Fitting a nanobody to a cyclin C-terminal domain

A protein surface that mixes charged and oily side chains poses an awkward chemical problem. A binder gains by covering the oily parts, but it pays for stripping water from each nearby charge unless it offers a partner in return. The site here, on a cyclin C-terminal domain-containing protein from Euteleostomi, is such a surface: mostly helical, with leucines, an alanine and a tyrosine among acidic and basic residues.

Target sequence: MDTLTLARFFCEMSLMEMDLVEERGSLLASACLLLALISKDLGGWCPTLQFHSGYRTSDLAPVVRKLYEMLLAPADDKLRAIRNKYSHKVFFEVASLPLVDADILEKALSQ

Starting nanobody (VHH): EVQLVESGGGVVQPGGSLRLSCVASRITIRNKIMAWYRQTPGNQRDWLATIYPTGRTNYADSVKGRFTVSRDNAKNTVYLQMNSLRPEDTALYYCRDWAYDYWGQGTLVTVSS

Structure prediction before any mutation:
Amino acid sequence: MDTLTLARFFCEMSLMEMDLVEERGSLLASACLLLALISKDLGGWCPTLQFHSGYRTSDLAPVVRKLYEMLLAPADDKLRAIRNKYSHKVFFEVASLPLVDADILEKALSQ
Amino acid sequence: EVQLVESGGGVVQPGGSLRLSCVASRITIRNKIMAWYRQTPGNQRDWLATIYPTGRTNYADSVKGRFTVSRDNAKNTVYLQMNSLRPEDTALYYCRDWAYDYWGQGTLVTVSS
Repeated sequence: MDTLTLARFFCEMSLMEMDLVEERGSLLASACLLLALISKDLGGWCPTLQFHSGYRTSDLAPVVRKLYEMLLAPADDKLRAIRNKYSHKVFFEVASLPLVDADILEKALSQ
Repeated sequence: EVQLVESGGGVVQPGGSLRLSCVASRITIRNKIMAWYRQTPGNQRDWLATIYPTGRTNYADSVKGRFTVSRDNAKNTVYLQMNSLRPEDTALYYCRDWAYDYWGQGTLVTVSS
């Protein structure tokens, strides 16, 4: 499923950023999934995800914002390698998807 | 530590224009997403505009075509040019380091006859 693959791509990219790697792993993983859901226009953080994760959208929003900004930054060799991996068809070419616009993200995170 | 200082607010007639400034210190805005918000009493802060490090911009529908956000990385400053102002634009205007939830203290804009 390309949505989970997109979330995995965001998680691998996030491990290269010091400000994000210090976050609790469950929080970071949830933020990556939320950004993937928003990016695929599959809604936001539904009640089921809130129940099972223990996080509300408001808990995730700060990490999602940092993740989004990190994804815009110029890539180094490690980031390029991750992007190359997720550009293959076995990974649904998810690295080739354009990032969602900030206004869409603002609406989704302000719920 | 991090400081964002908004200025340029004031009283203006409907149809008028104002230019707001946001000077950052203790951070460098060159690689940051910067944003403008506004707030009326008793309400949440409303997003207005975002400007990317590349200079790309996005706007809320309520201000699109009337407001223009820009940046000057050498001066560590973000601007909001507000044209065709309406009474509904009366608010406290905030600058934000979008990713890190750093806010200024705001600058007041009043649009009235």

All structures and binding effects described here are computed by a model, not measured. Residues are numbered sequentially along each chain, not by an antibody scheme.

In the starting model, all three binding loops (CDRs) reach the target. The binder's Ile33, Tyr52 and Trp98 between them cover target Tyr68, Leu72, Ala102 and Leu105. Around them, binder Arg56 pairs with target Asp101, binder Tyr100 hydrogen-bonds to target Asp19, and the nanobody's framework residues Tyr37 and Trp47 meet target Glu106. Each variant makes one swap in the binder and is compared with the running best, which is initially this design.

1. What does Ala99→Lys do in CDR3? Prediction: it is expected to hurt badly. Alanine's methyl group rests against target Arg65 and Glu69, whereas the lysine variant cannot be placed on the target with confidence. Lysine could in principle pair with the glutamate, but it is much longer and brings a positive charge toward the arginine, so crowding or repulsion may be responsible.

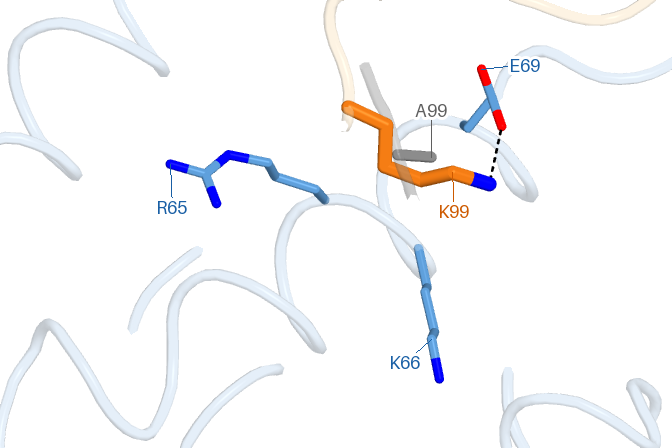
Ala99→Lys, with the old side chain in gray, the new one in orange, and target Arg65, Lys66 and Glu69 in blue. These views use one predicted model apiece and draw its polar contacts as dashes; the discussion ignores those that don't recur across predictions.

2. How does Ala99→Val fare at the same spot? Prediction: it scores below the running best. Valine is uncharged and adds just two methyl groups where alanine meets target Arg65 and Glu69, yet again no reliable binding arrangement emerges. Both replacements are larger than alanine, which suggests that room is limited here. Ala99 stays.

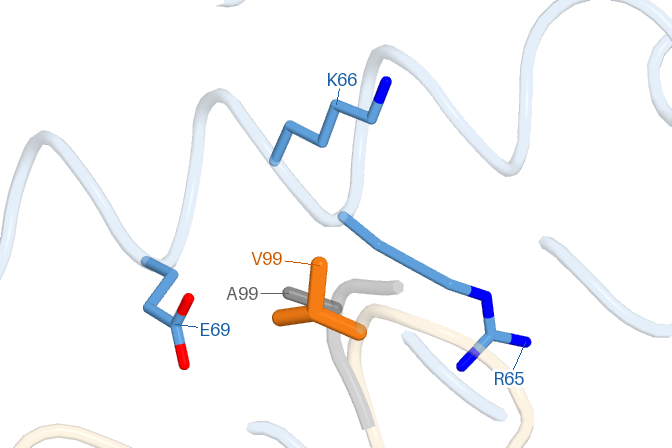
Ala99→Val beside target Arg65, Lys66 and Glu69.

3. What follows from Ile33→Leu in CDR1? Prediction: this variant comes out ahead. Isoleucine lies against target Tyr68, Glu69 and Leu72. Leucine keeps the Tyr68 and Leu72 contacts and the backbone hydrogen bond to Glu69, but stops pressing on that glutamate, which gains a salt bridge with binder Lys32. Moving the side chain's branch one carbon outward may give the charges room to pair. Leu33 is carried forward.

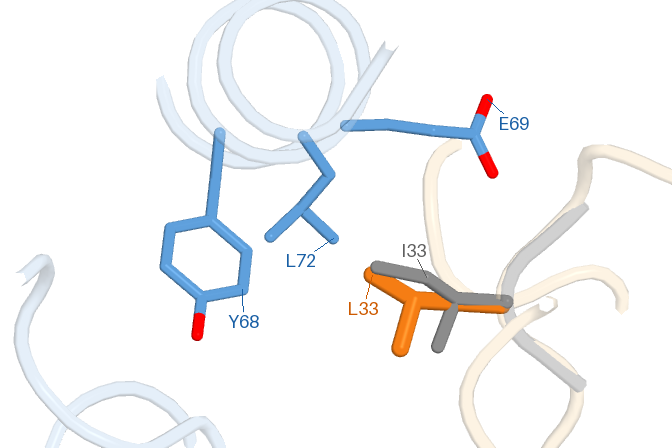
Ile33→Leu with target Tyr68, Glu69 and Leu72.

4. What is the effect of Trp98→Gly in CDR3? Prediction: computed affinity is far lower. Tryptophan spreads across target Arg65, Tyr68 and Leu105, hydrogen-bonds to Glu106, and makes a backbone hydrogen bond to Arg65. With glycine, the model finds no convincing way to seat the binder. Losing so much buried surface is the likely cause, perhaps compounded by a floppier loop.

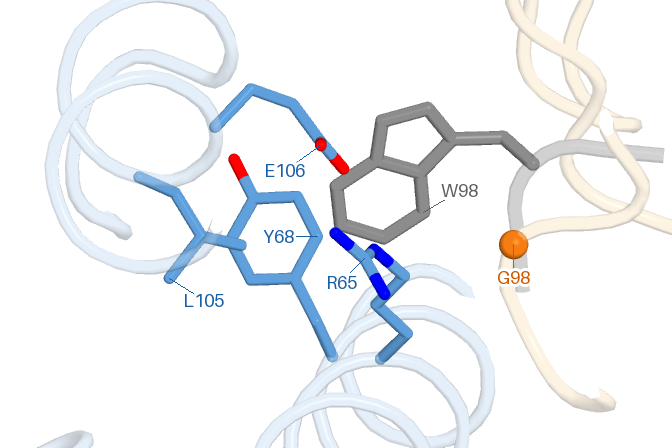
Trp98→Gly among target Arg65, Tyr68, Leu105 and Glu106.

5. Where does Ile29→Val, in CDR1, leave the design? Prediction: it scores above the running best. Neither side chain touches the target consistently, so direct contacts do not explain the gain. Elsewhere, binder Leu33 and Trp98 now reach target Ala102, and binder Pro53 takes over from Leu33 against target Leu72. Hydrogen bonds are lost from binder Tyr37 to target Glu106 and from binder Tyr52 to target Tyr68. The smaller residue may let the loop settle differently. Val29 joins Leu33 in the running best.

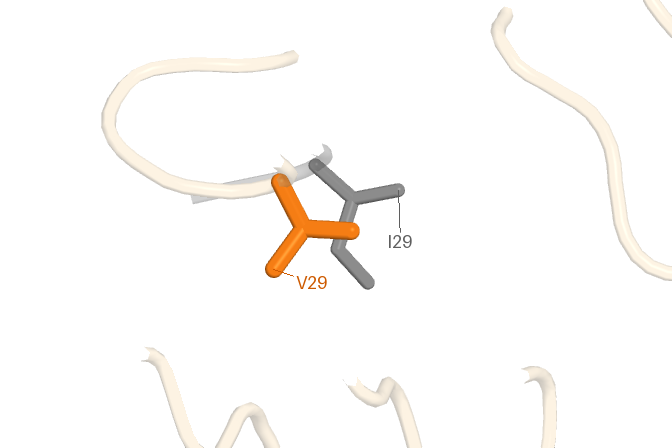
Ile29→Val, with no target residue near enough to be drawn.

6. What happens with Arg96→Lys in CDR3? Prediction: the variant falls far behind. In the running best, the arginine forms a salt bridge with target Glu106, despite lying near the like charge of target Arg65. Lysine holds no lasting contact, and binder Trp98 loses its hydrogen bond to Glu106, although binder Leu33 regains target Leu72. The charge is unchanged, so arginine's longer reach and broad guanidinium group probably matter.

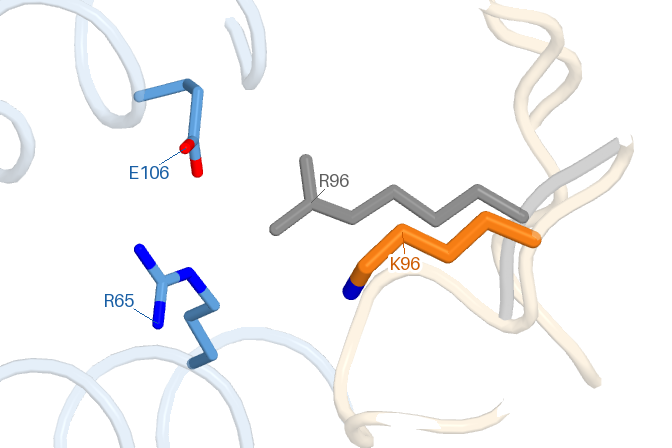
Arg96→Lys near target Arg65 and Glu106.

7. How does the design respond to Leu33→Pro in CDR1? Prediction: modelled affinity is much lower. Leucine touches target Tyr68 and Ala102 and makes a backbone hydrogen bond to target Glu69, while the proline variant has no trustworthy placement. Proline lacks a backbone NH and restricts the chain's shape, so it could disrupt both the bond and the packing.

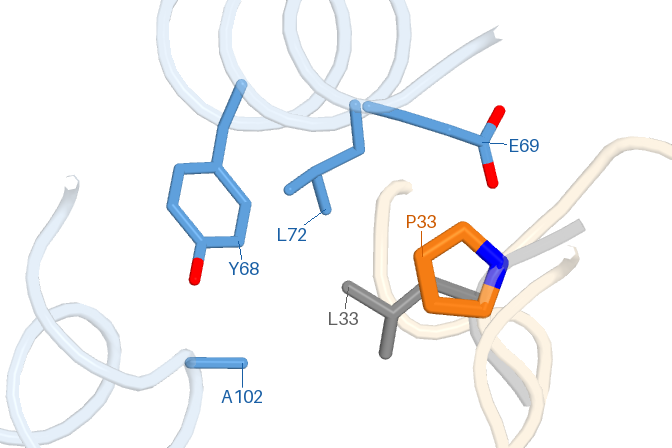
Leu33→Pro laid onto the earlier design's pose, with target Tyr68, Glu69, Leu72 and Ala102.

8. What does Asn58→Ser do in CDR2? Prediction: it scores about level with the running best. Asparagine hydrogen-bonds to target Asp103, and the shorter serine makes no regular contact. That bond seems to be worth little, as is common where water can serve as a replacement partner. The running best keeps Asn58.

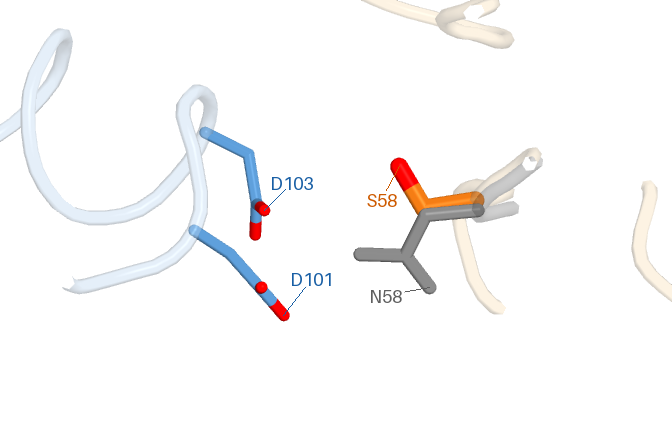
Asn58→Ser alongside target Asp101 and Asp103.

9. How does Trp98→Phe fare in CDR3? Prediction: expected affinity is essentially unchanged. Phenylalanine covers the same target residues, Arg65, Tyr68, Ala102, Leu105 and Glu106, but lacks the ring NH needed to hydrogen-bond to the glutamate. Set beside the glycine result, this suggests that the position contributes mainly through aromatic packing. Trp98 is retained.

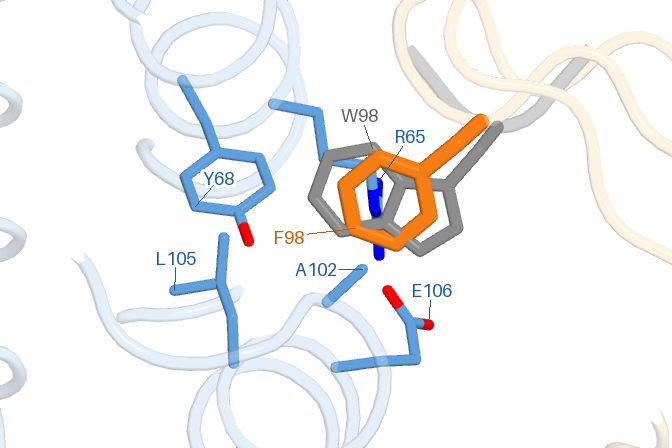
Trp98→Phe among target Arg65, Tyr68, Ala102, Leu105 and Glu106.

10. What comes of Tyr52→Trp in CDR2? Prediction: the swap is expected to hurt a great deal. Tyrosine sits against target Leu72 and Ala102 and hydrogen-bonds to the backbone of Ala102. With tryptophan, the binder's position becomes uncertain. The larger ring system has no hydroxyl and may be unable to reproduce that fit, even though it is also aromatic.

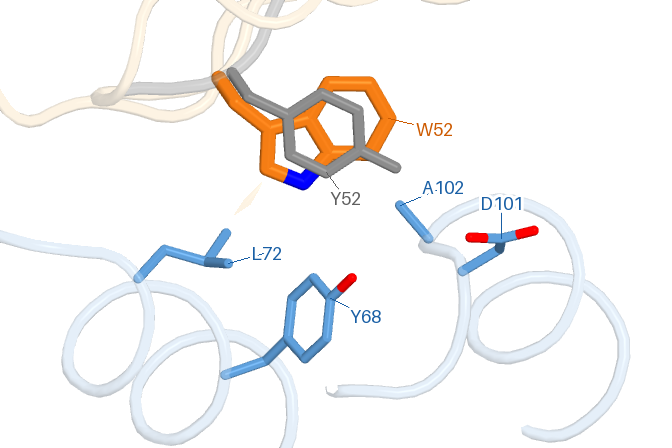
Tyr52→Trp with target Tyr68, Leu72, Asp101 and Ala102.

11. What is the effect of Lys32→Leu in CDR1? Prediction: it comes out behind the running best. Lysine lies along target Glu69 and forms a salt bridge with it, whereas leucine only grazes that residue. A hydrocarbon side chain offers a carboxylate no partner, so the missing charge pair is a plausible reason for the decline.

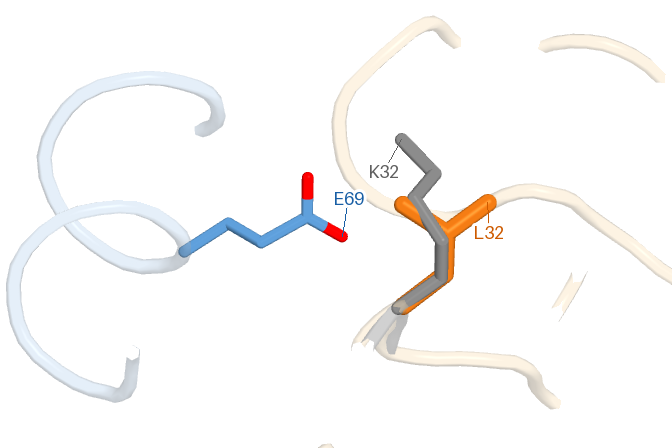
Lys32→Leu next to target Glu69.

12. Where does Tyr52→Arg, in CDR2, leave the design? Prediction: it scores far below the running best. Arginine keeps contact with target Leu72 and adds a hydrogen bond to target Tyr68 and a salt bridge with target Asp101, but gives up tyrosine's hold on target Ala102. Binder Leu33 also leaves Ala102, binder Asn58 loses target Asp103, and binder Arg96 loses its salt bridge to target Glu106, which framework Tyr37 and Trp47 now contact. An attractive new charge pair apparently cannot repay these wider losses.

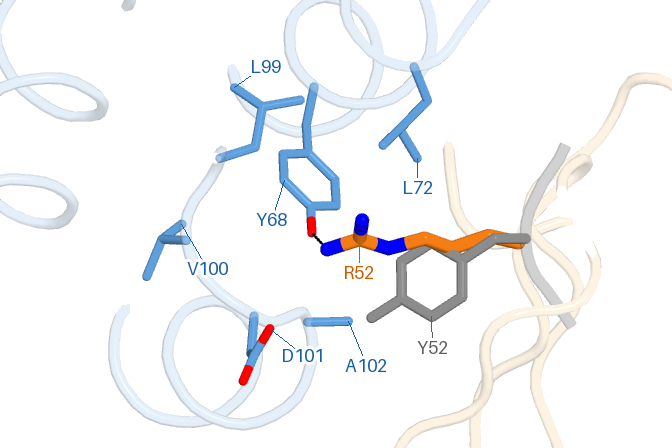
Tyr52→Arg with target residues including Tyr68, Leu72, Asp101 and Ala102.

13. What happens with Trp98→Asp in CDR3? Prediction: computed affinity drops sharply. Tryptophan's broad contact, which includes target Tyr68, Ala102 and Leu105, gives way to a complex the model cannot resolve with confidence. Aspartate is probably too small and too polar for this patch, and it would put a negative charge near target Glu106.

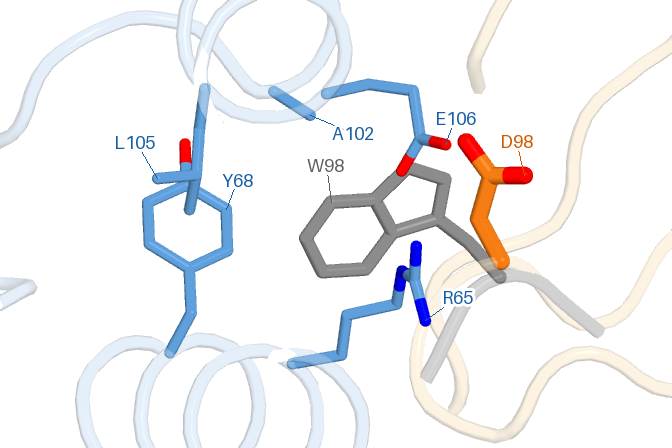
Trp98→Asp laid onto the earlier design's pose, with target Arg65, Tyr68, Ala102, Leu105 and Glu106.

14. How does the design respond to Tyr52→Lys in CDR2? Prediction: the swap is expected to hurt. Lysine touches target Leu72 and hydrogen-bonds to target Tyr68, but loses the packing and backbone bond at target Ala102. As with arginine, the framework gains contacts at target Glu106 while binder Arg96 loses its salt bridge there, and binder Leu33 slips off Ala102. The contacts do not clearly explain why lysine costs less than arginine.

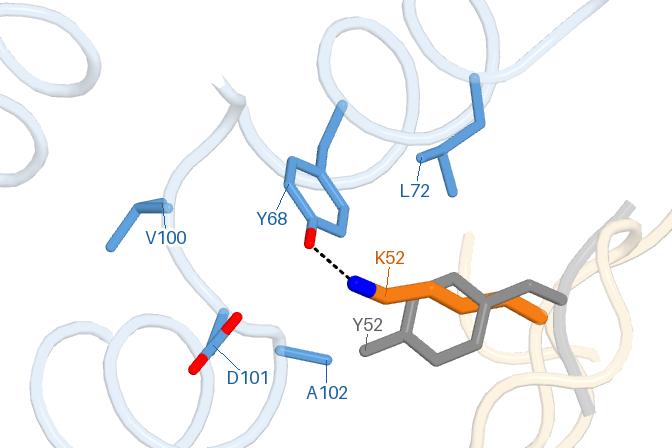
Tyr52→Lys beside target Tyr68, Leu72, Val100, Asp101 and Ala102.

15. What does Tyr52→Val do at that position? Prediction: modelled affinity is lower. Of tyrosine's partners, valine keeps only target Leu72. Binder Trp98 picks up target Leu109 and the framework again meets target Glu106, but binder Leu33, Asn58 and Arg96 lose the same interactions as in the arginine variant. Since a neutral residue produces a similar shift, the shared problem is probably the loss of tyrosine's grip on target Ala102.

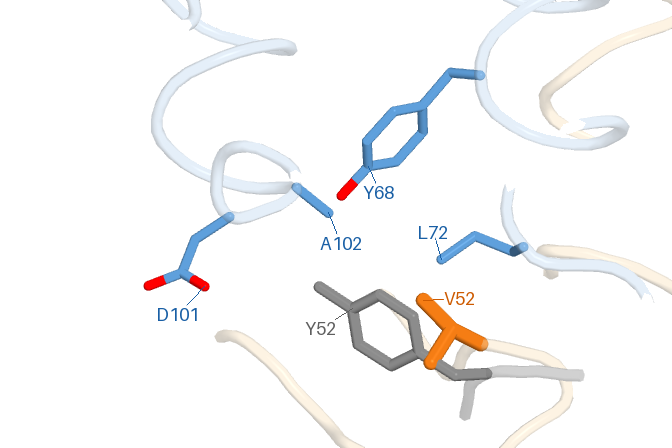
Tyr52→Val with target Tyr68, Leu72, Asp101 and Ala102.

16. What follows from Arg96→Tyr in CDR3? Prediction: this variant comes out far behind. Tyrosine merely brushes target Arg65 and cannot form the salt bridge with target Glu106. Binder Leu33 loses target Tyr68 and Ala102, and binder Trp47 loses target Asp103, while binder Asn31 and Ala99 gain target Ala73 and Lys66, respectively. Both swaps at position 96 break the salt bridge, suggesting that it outweighs any repulsion from Arg65.

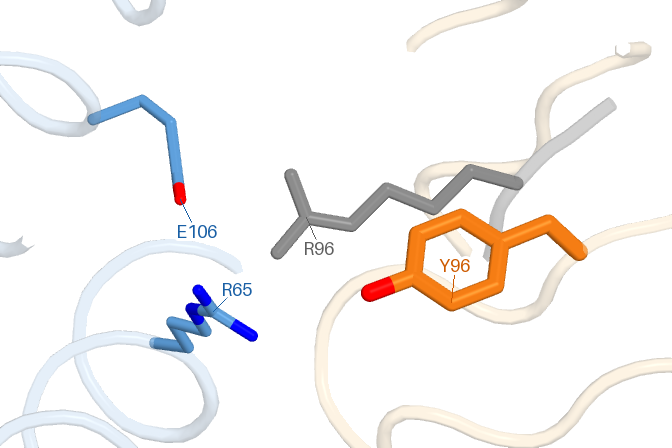
Arg96→Tyr near target Arg65 and Glu106.

The overall best is variant 5, which carries Ile33→Leu and Ile29→Val. Its predicted affinity is far higher than that of the starting design, although the modelled interface is only moderately confident.

Final nanobody: EVQLVESGGGVVQPGGSLRLSCVASRITVRNKLMAWYRQTPGNQRDWLATIYPTGRTNYADSVKGRFTVSRDNAKNTVYLQMNSLRPEDTALYYCRDWAYDYWGQGTLVTVSS

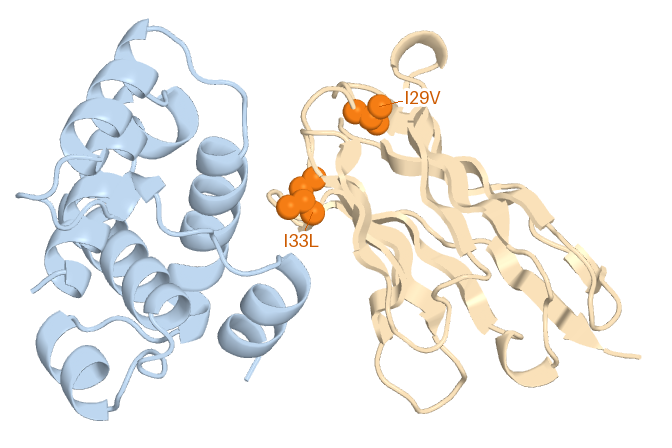
The whole final complex, with the target in pale blue, the binder in pale orange, and the changed side chains Val29 and Leu33 as orange spheres.

For this target, the predictions favor a closely fitted hydrophobic center built from binder positions 33, 52 and 98. Position 98 wants an aromatic ring over target Tyr68, Ala102 and Leu105, with tryptophan and phenylalanine doing about equally well. Position 52 is more selective, preferring a tyrosine that both covers target Leu72 and Ala102 and bonds to the target's backbone. Leucine is the best residue tried at 33, and valine is preferred to isoleucine at 29, apparently for indirect reasons.

Around that center, the predictions favor positive side chains that can reach the target's glutamates: binder Lys32 for target Glu69, and binder Arg96, where lysine is no substitute, for target Glu106. The side-chain hydrogen bonds of binder Asn58 and Trp98 each look dispensable. The changes to avoid are enlarging Ala99, putting proline at 33, placing a small or acidic residue at 98, breaking either glutamate salt bridge, and trading away Tyr52, even for a residue that offers a new charge pair.